Engineer: The target is VapC, a bacterial ribonuclease. The site is a mostly helical surface with adjoining loops, and the binder is a 64-residue miniprotein.

Target sequence: MIVDTSAIMAILLDEPERPSFVAMLAQTTLPRISAGSWIELAAVQGRGNRDFRHALERLVTEFGLRVEPVSTEQARIGAEAYRTYGQGSGHRARLNFGDCFAYALARESAEPLLFKGDDFGHTDVRAA

Starting binder: MNLKKLTDAEIGKEIFERAQRVAEAFGLSPDDKELVFRQFIKKYGRLNGFDPEEVYNAFKEKYA

Modelled complex:
């Protein structure tokens, strides 16, 4: 199972999806997040003037969340995804820059994606 | 988590303590904590080759 930034933020901000997302992380043998999505978490924290470093360490330690490198293949997949689904493409998905990292890892691994919101639901990725 | 040489009840206790740390960190309800506990038991049963139900029951019998 691949985890998008939006799912992590739902847990950190106590959104209604927190209990279900935490339970899905608990049952997953190897939950993984793109290094691109990990950097996006830092950018979102800085913009909100918030510090989630301790909570992120807890997610990593207790669930075994693994940060995955962005491969050349993932970069190719993500670039094509932004062209197809990106903002300004005219597509309903309207993926942003950060979304393309989670998309690329989910597509390369052929694993379902855990996310909040509607954007990925308009793509060819499987919902977790 | 190193479950080597533990009894089923001790395995259940280690997993319960993990679920308890998660529940405290994220303010989970008692029902959500119980769900997380059962999900961790299933996960570690797959990883370590134990029966999740036997570990759960052994924990409940000894520590509940």

How do they meet?

Analyst: Binder helix 1 lies against target I11, R18 and the stretch from R58 to F63. Helix 2 runs along the target from P19 to the loop at T28 and T29. Every structure here is predicted, and every binding outcome is inferred from those structures, with nothing measured.

Engineer: Call the best design so far the reference, and build each mutant on it. What does F40R do in helix 2?

Analyst: It makes a far poorer predicted binder, so the start remains the reference. Binder F40 rests against target A26 and F63, and with arginine there is no reliable bound arrangement. A charged group probably suits this nonpolar patch badly.

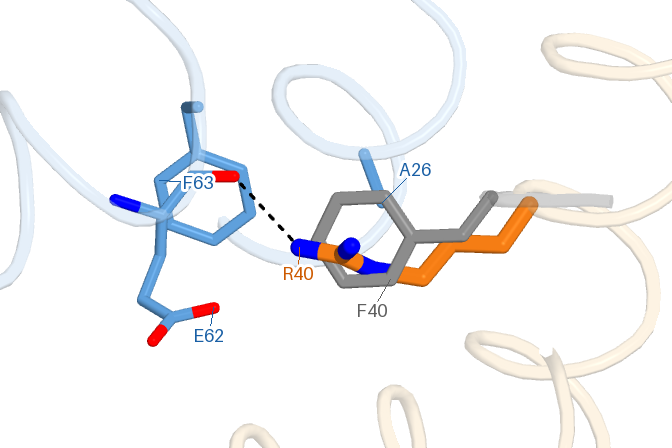
F40R near target A26, E62 and F63, with the old side chain gray, the new one orange and target residues blue. Only one of the repeated predictions is pictured each time, with dashes for its possible hydrogen bonds; a bond that most other predictions lack is treated as absent in the text.

Engineer: What about A25L, in helix 1?

Analyst: That is a better predicted binder and becomes the reference. Both alanine and leucine touch target R58, while binder F26 gives up its own contact with that residue. The larger leucine may cover more of the arginine's hydrocarbon stem.

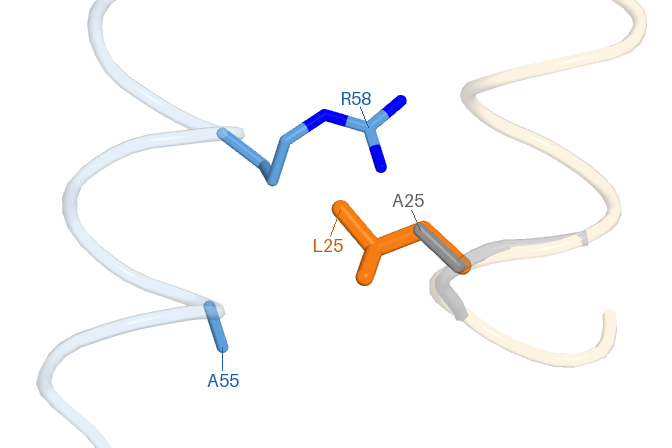
A25L beside target A55 and R58.

Engineer: And next door, F26W?

Analyst: The mutant is a much poorer predicted binder and is dropped. Binder F26 nestles among target I11, R18 and L59, and its backbone hydrogen-bonds to that arginine. With tryptophan the binder cannot be placed with confidence, perhaps because the double ring is too bulky for the space.

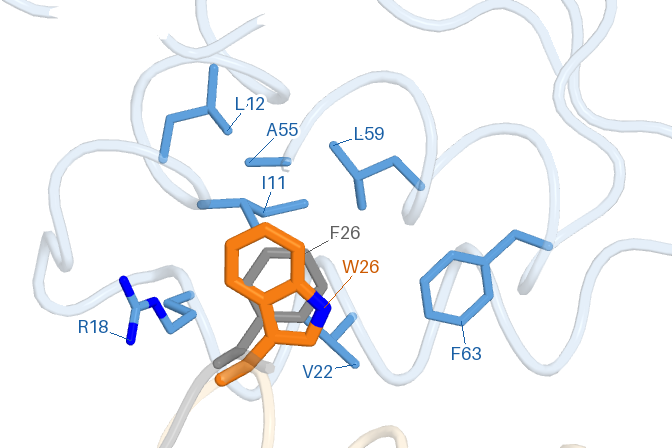
F26W among target I11, L12, R18, V22, L59 and F63.

Engineer: How does F26Y compare with the reference?

Analyst: It too is a far poorer predicted binder, so phenylalanine stays. Tyrosine keeps the contacts with target I11 and R18, including the hydrogen bond, but trades target L59 for F63. Its hydroxyl may be hard to accommodate in a largely nonpolar pocket, shifting the ring.

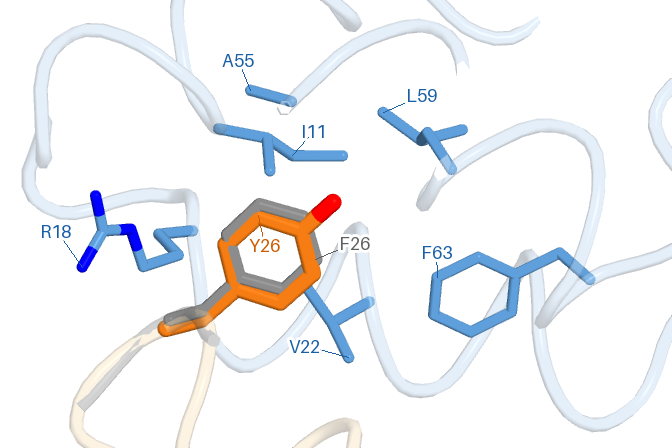
F26Y with target I11, R18, L59 and F63.

Engineer: What happens with L3F+K43R?

Analyst: We get a better predicted binder, and both mutations carry forward. Binder position 3, in a loop near the N-terminus, has no lasting target contact either way. In helix 2, K43 lies along target Q27 to T29 and hydrogen-bonds to the backbone of target T28 and F63. Arginine keeps all that and also bonds to the backbone of target L25. Its extra hydrogen-bond donors are a plausible explanation, though neither mutation is tested alone.

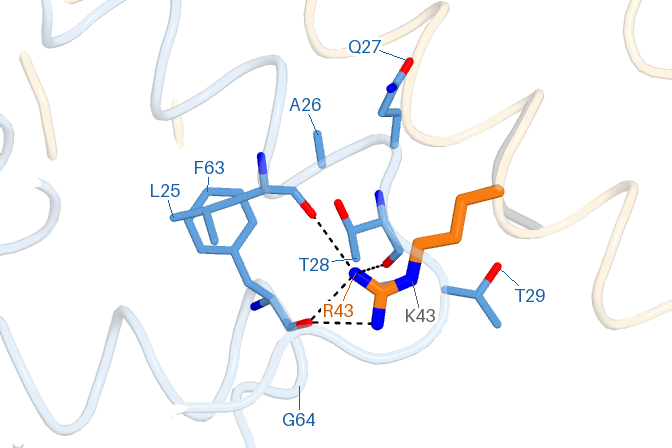
K43R with target L25, Q27, T28, T29 and F63.

Engineer: Back in helix 1, what of V22A+L25I?

Analyst: A far poorer predicted binder results, and the reference stands. Binder V22 sits against target E62 and F63, and binder L25 against target R58, but the mutant has no dependable docking position. Alanine may leave a gap, and isoleucine branches closer to the backbone than leucine. Either or both could be responsible.

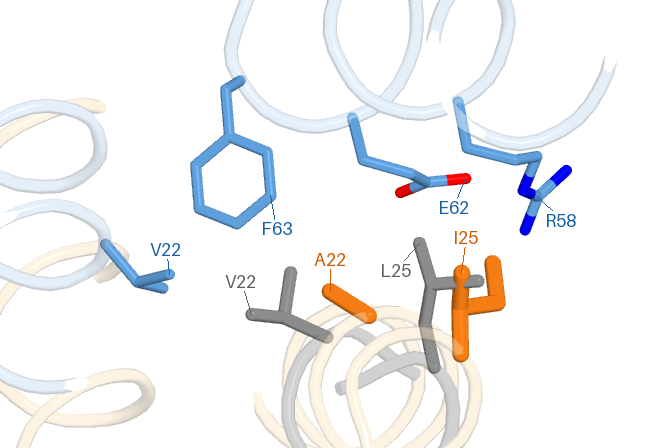
V22A+L25I facing target V22, R58, E62 and F63.

Engineer: And R21K+R46I, one mutation in each of those helices?

Analyst: This pair is set aside as a much poorer predicted binder. Binder R21 forms a salt bridge with target E62. Lysine loses it, yet remains near the positive charge of target R58. Binder R46 hydrogen-bonds to target T29 and the backbone of Q27, whereas isoleucine only leans on T29. Polar links vanish in both places, so the cost cannot be assigned to one.

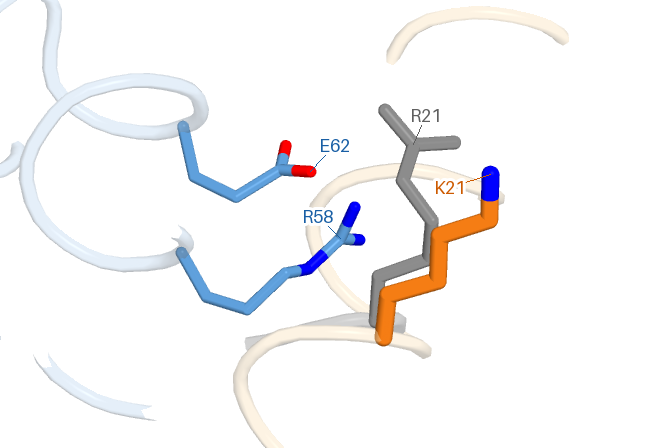
R21K near target R58 and E62.

Engineer: What does V22I do on its own?

Analyst: It gives a poorer predicted binder, and valine is retained. Isoleucine touches target E62 and F63 just as valine does, so the contacts do not explain the result. One possibility is that the extra carbon crowds an already close fit.

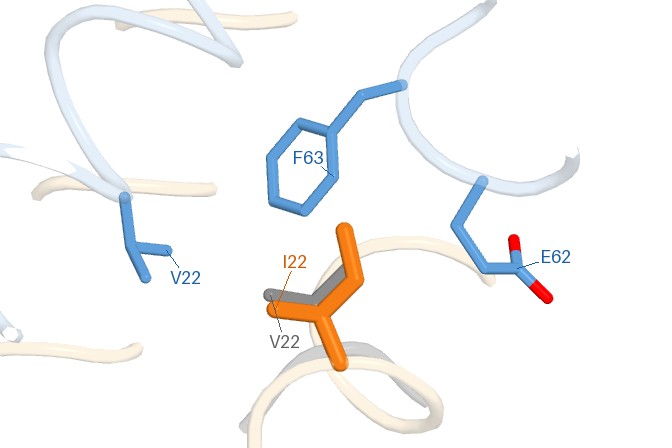
V22I with target V22, E62 and F63.

Engineer: How about F26D?

Analyst: It is a far poorer predicted binder and goes no further. No trustworthy complex emerges once the ring that meets target I11, R18 and L59 is gone. Aspartate is short and charged, and would presumably shed water at a high cost while filling little of the pocket.

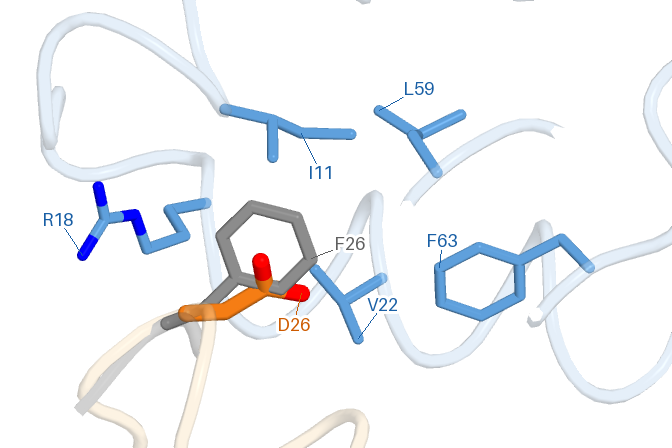
F26D laid onto the earlier design's pose, with target I11, R18, V22, L59 and F63.

Engineer: In helix 2, what comes of V36T+Q39A?

Analyst: A better predicted binder, which takes over as the reference. Binder V36 sits against target V22 and A23, while threonine only grazes those and A26. Alanine at 39 keeps the glutamine's contacts with target A23, A26 and Q27. Nearby, binder K42 now reaches target Q27, and binder R43 gains contact with target A26 but loses its bond to target L25. A smaller residue at 39 might let the helices settle together, but the two mutations are not separated here.

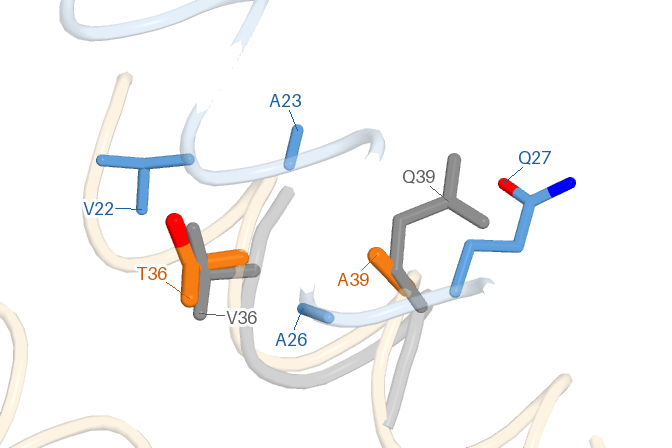
V36T+Q39A opposite target V22, A23, A26 and Q27.

Engineer: And D32G+T36A, along the same helix?

Analyst: That mutant is a poorer predicted binder, so neither mutation is kept. Glycine loses the contact binder D32 makes with target P19. Alanine at 36 still brushes target V22 and A26, but no longer A23. Reduced coverage may matter, as may glycine's tendency to loosen a helix.

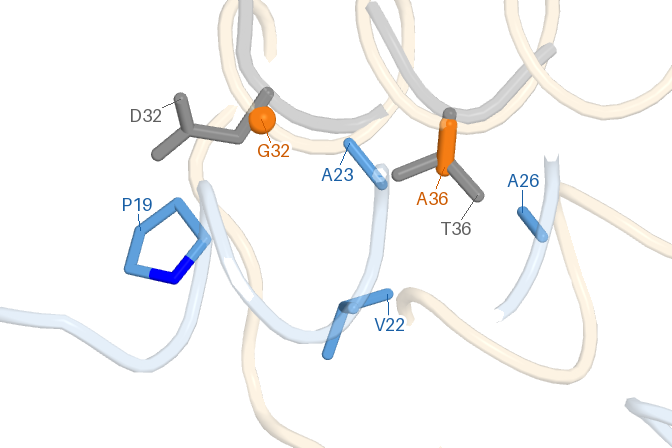
D32G+T36A with target P19, V22, A23 and A26.

Engineer: What does F26Y do in the present reference?

Analyst: It yields a poorer predicted binder, by a smaller margin than before, and is not adopted. Tyrosine again holds on to target I11 and R18 and loses L59, this time without gaining F63. Taken with tryptophan and aspartate, this suggests the pocket prefers a nonpolar ring of phenylalanine's size.

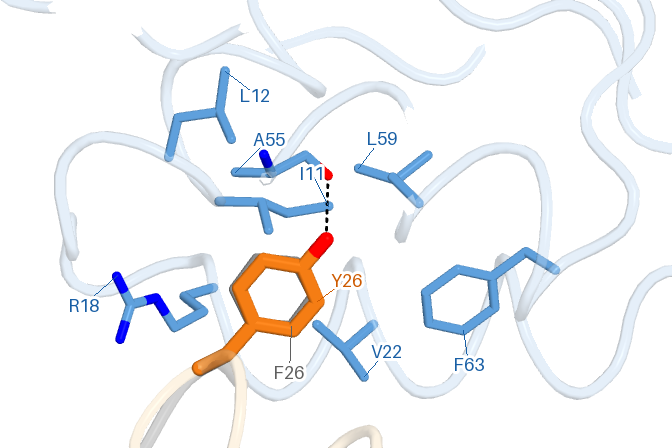
F26Y among target I11, L12, R18, L59 and F63.

Engineer: What about A39N+R43H?

Analyst: The result is a much poorer predicted binder, leaving the reference as it is. Binder A39 faces target A23, A26 and Q27, and R43 now bonds to the backbone of target T28, T29 and F63. The mutant's placement is too uncertain to read contacts from. Histidine probably lacks the reach and donors for that network, though asparagine, a weak helix former, could contribute.

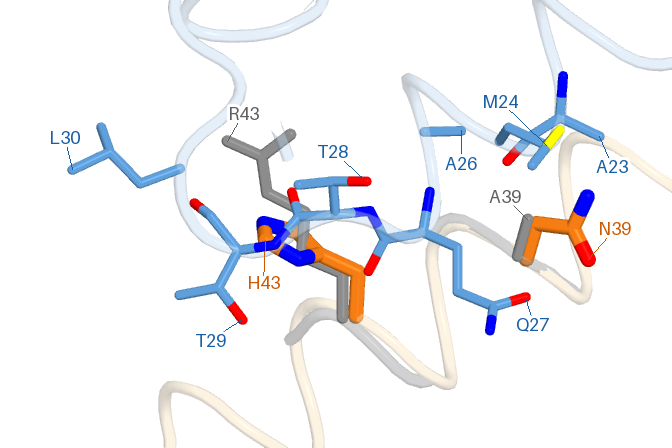
A39N+R43H laid onto the earlier design's pose, near target A23, A26, Q27, T28 and T29.

Engineer: How does R18K+E24K fare in helix 1?

Analyst: It is a comparable predicted binder, and the reference is unchanged. Lysine at binder position 18 preserves the salt bridge and backbone hydrogen bond to target E62, losing the bond to target T61. Position 24 has no persistent target contact with either charge. Binder F26 picks up target F63, while binder R21 is no longer close to target R58 and stops lying against E62, though their salt bridge survives.

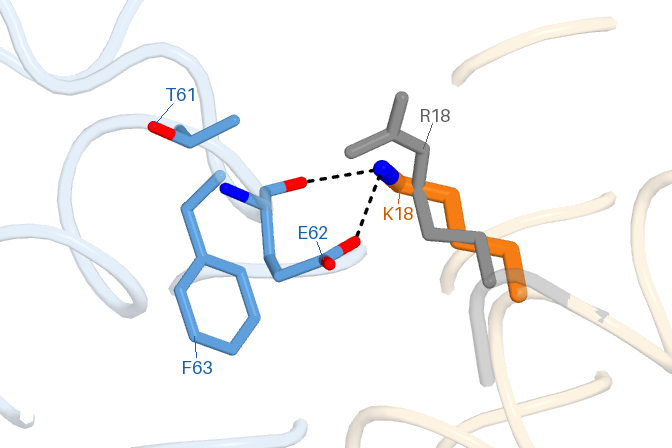
R18K beside target T61, E62 and F63.

Engineer: And D8N+R18K?

Analyst: As a predicted binder it is about level with the reference, which stays. Binder position 8 does not engage the target, and K18 again keeps target E62 while releasing T61. Binder F26 gains target F63, R43 regains its bond to target L25, and R21 loses its close packing with target E62. Both lysine mutants suggest that positive charge at 18 may be enough without the extra hydrogen bond.

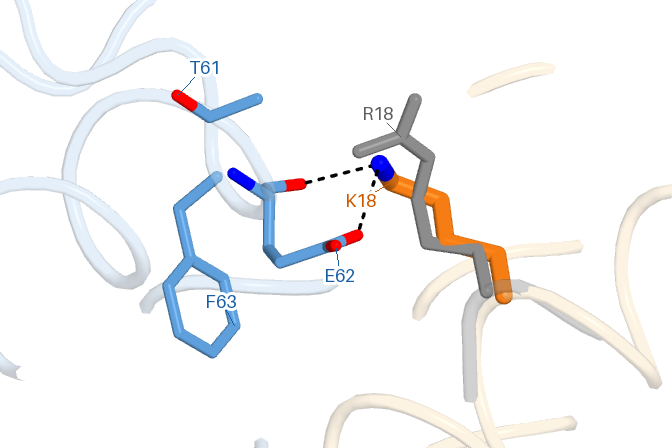
R18K with target T61, E62 and F63.

Engineer: What do we get from D32W+L47W, toward opposite ends of helix 2?

Analyst: A far poorer predicted binder, which is discarded. Binder W32 keeps target P19 and adds S20, and W47 touches target T29 as leucine does. Between them, however, binder L35 loses target A23 and binder K42 loses target Q27. One or both large rings may prop the helix away from the surface.

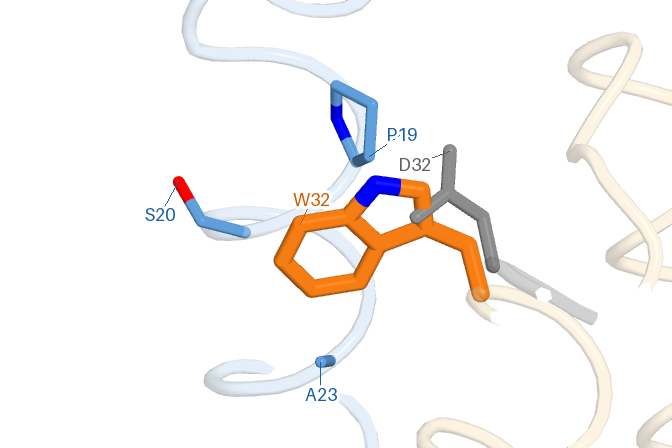
D32W near target P19, S20 and A23.

Engineer: What about D8N alone?

Analyst: It is an essentially equivalent predicted binder and is not carried forward. Neither aspartate nor asparagine makes a steady target contact from this early part of helix 1, so the charge there seems to matter little.

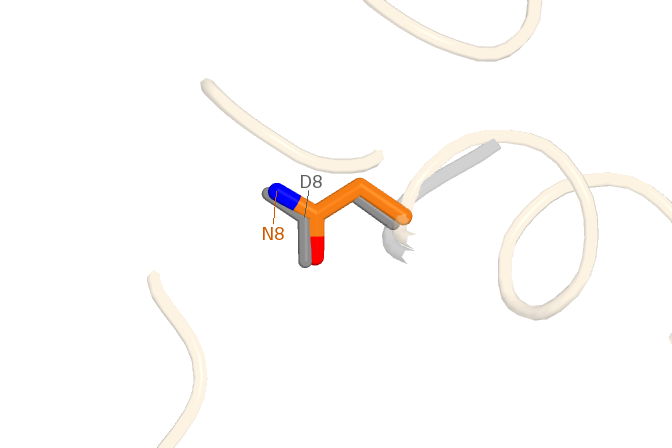
D8N, with no target residue close enough to be drawn.

Engineer: And A39Q+R46K?

Analyst: Neither a clearly better nor a clearly poorer predicted binder, so the reference holds. Glutamine meets target A23, A26 and Q27 as alanine does. Lysine at 46 exchanges the hydrogen bond to the backbone of target Q27 for contact with T29, and binder K42 loses target Q27. Glutamine's return at no evident net cost cautions against crediting alanine alone for the earlier gain.

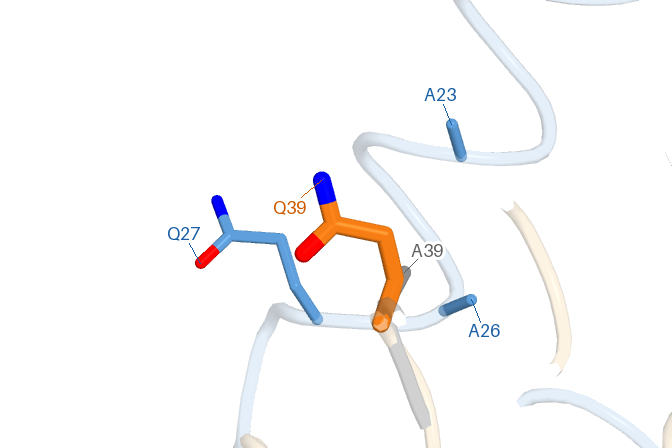
A39Q opposite target A23, A26 and Q27.

Engineer: Which design comes out best overall?

Analyst: The one carrying L3F+A25L+V36T+Q39A+K43R. It is a far better predicted binder than the start, with a confidently modelled interface.

Its sequence is: MNFKKLTDAEIGKEIFERAQRVAELFGLSPDDKELTFRAFIKRYGRLNGFDPEEVYNAFKEKYA

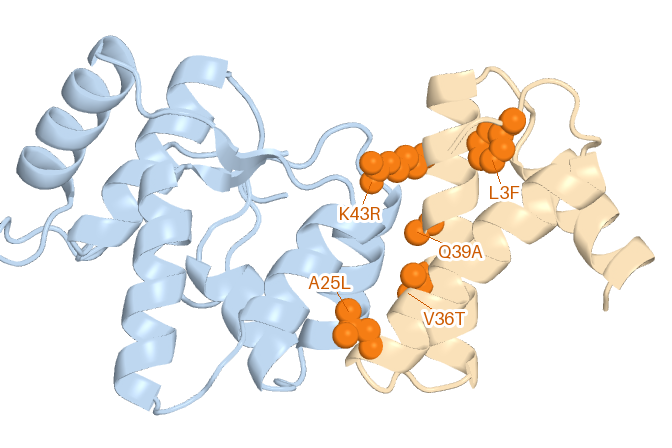
The whole final complex, with the target pale blue, the binder pale orange and side chains that differ from the start as orange spheres.

Engineer: So what does this target want from a binder?

Analyst: The predictions favor a closely fitted nonpolar center. That means phenylalanine at binder position 26 for target I11, R18 and L59, and another at 40 for target A26 and F63. Valine at 22 suits target E62 and F63, and leucine at 25 against target R58 is the only gain traced to a single mutation.

Around that center they favor long, positive side chains: arginine or lysine at binder 18 and arginine at 21 for target E62, and arginine at 43 to bond with the target backbone at T28, T29 and F63. Threonine at 36 with alanine at 39 does well, though glutamine at 39 is tolerated alongside lysine at 46.

They argue against charge at binder 26 or 40, tyrosine or tryptophan at 26, and isoleucine at 22. On the weaker evidence of paired mutations, they also disfavor alanine at 22, histidine at 43, glycine at 32, losing the polar links at 21 and 46 together, and tryptophans at both ends of helix 2.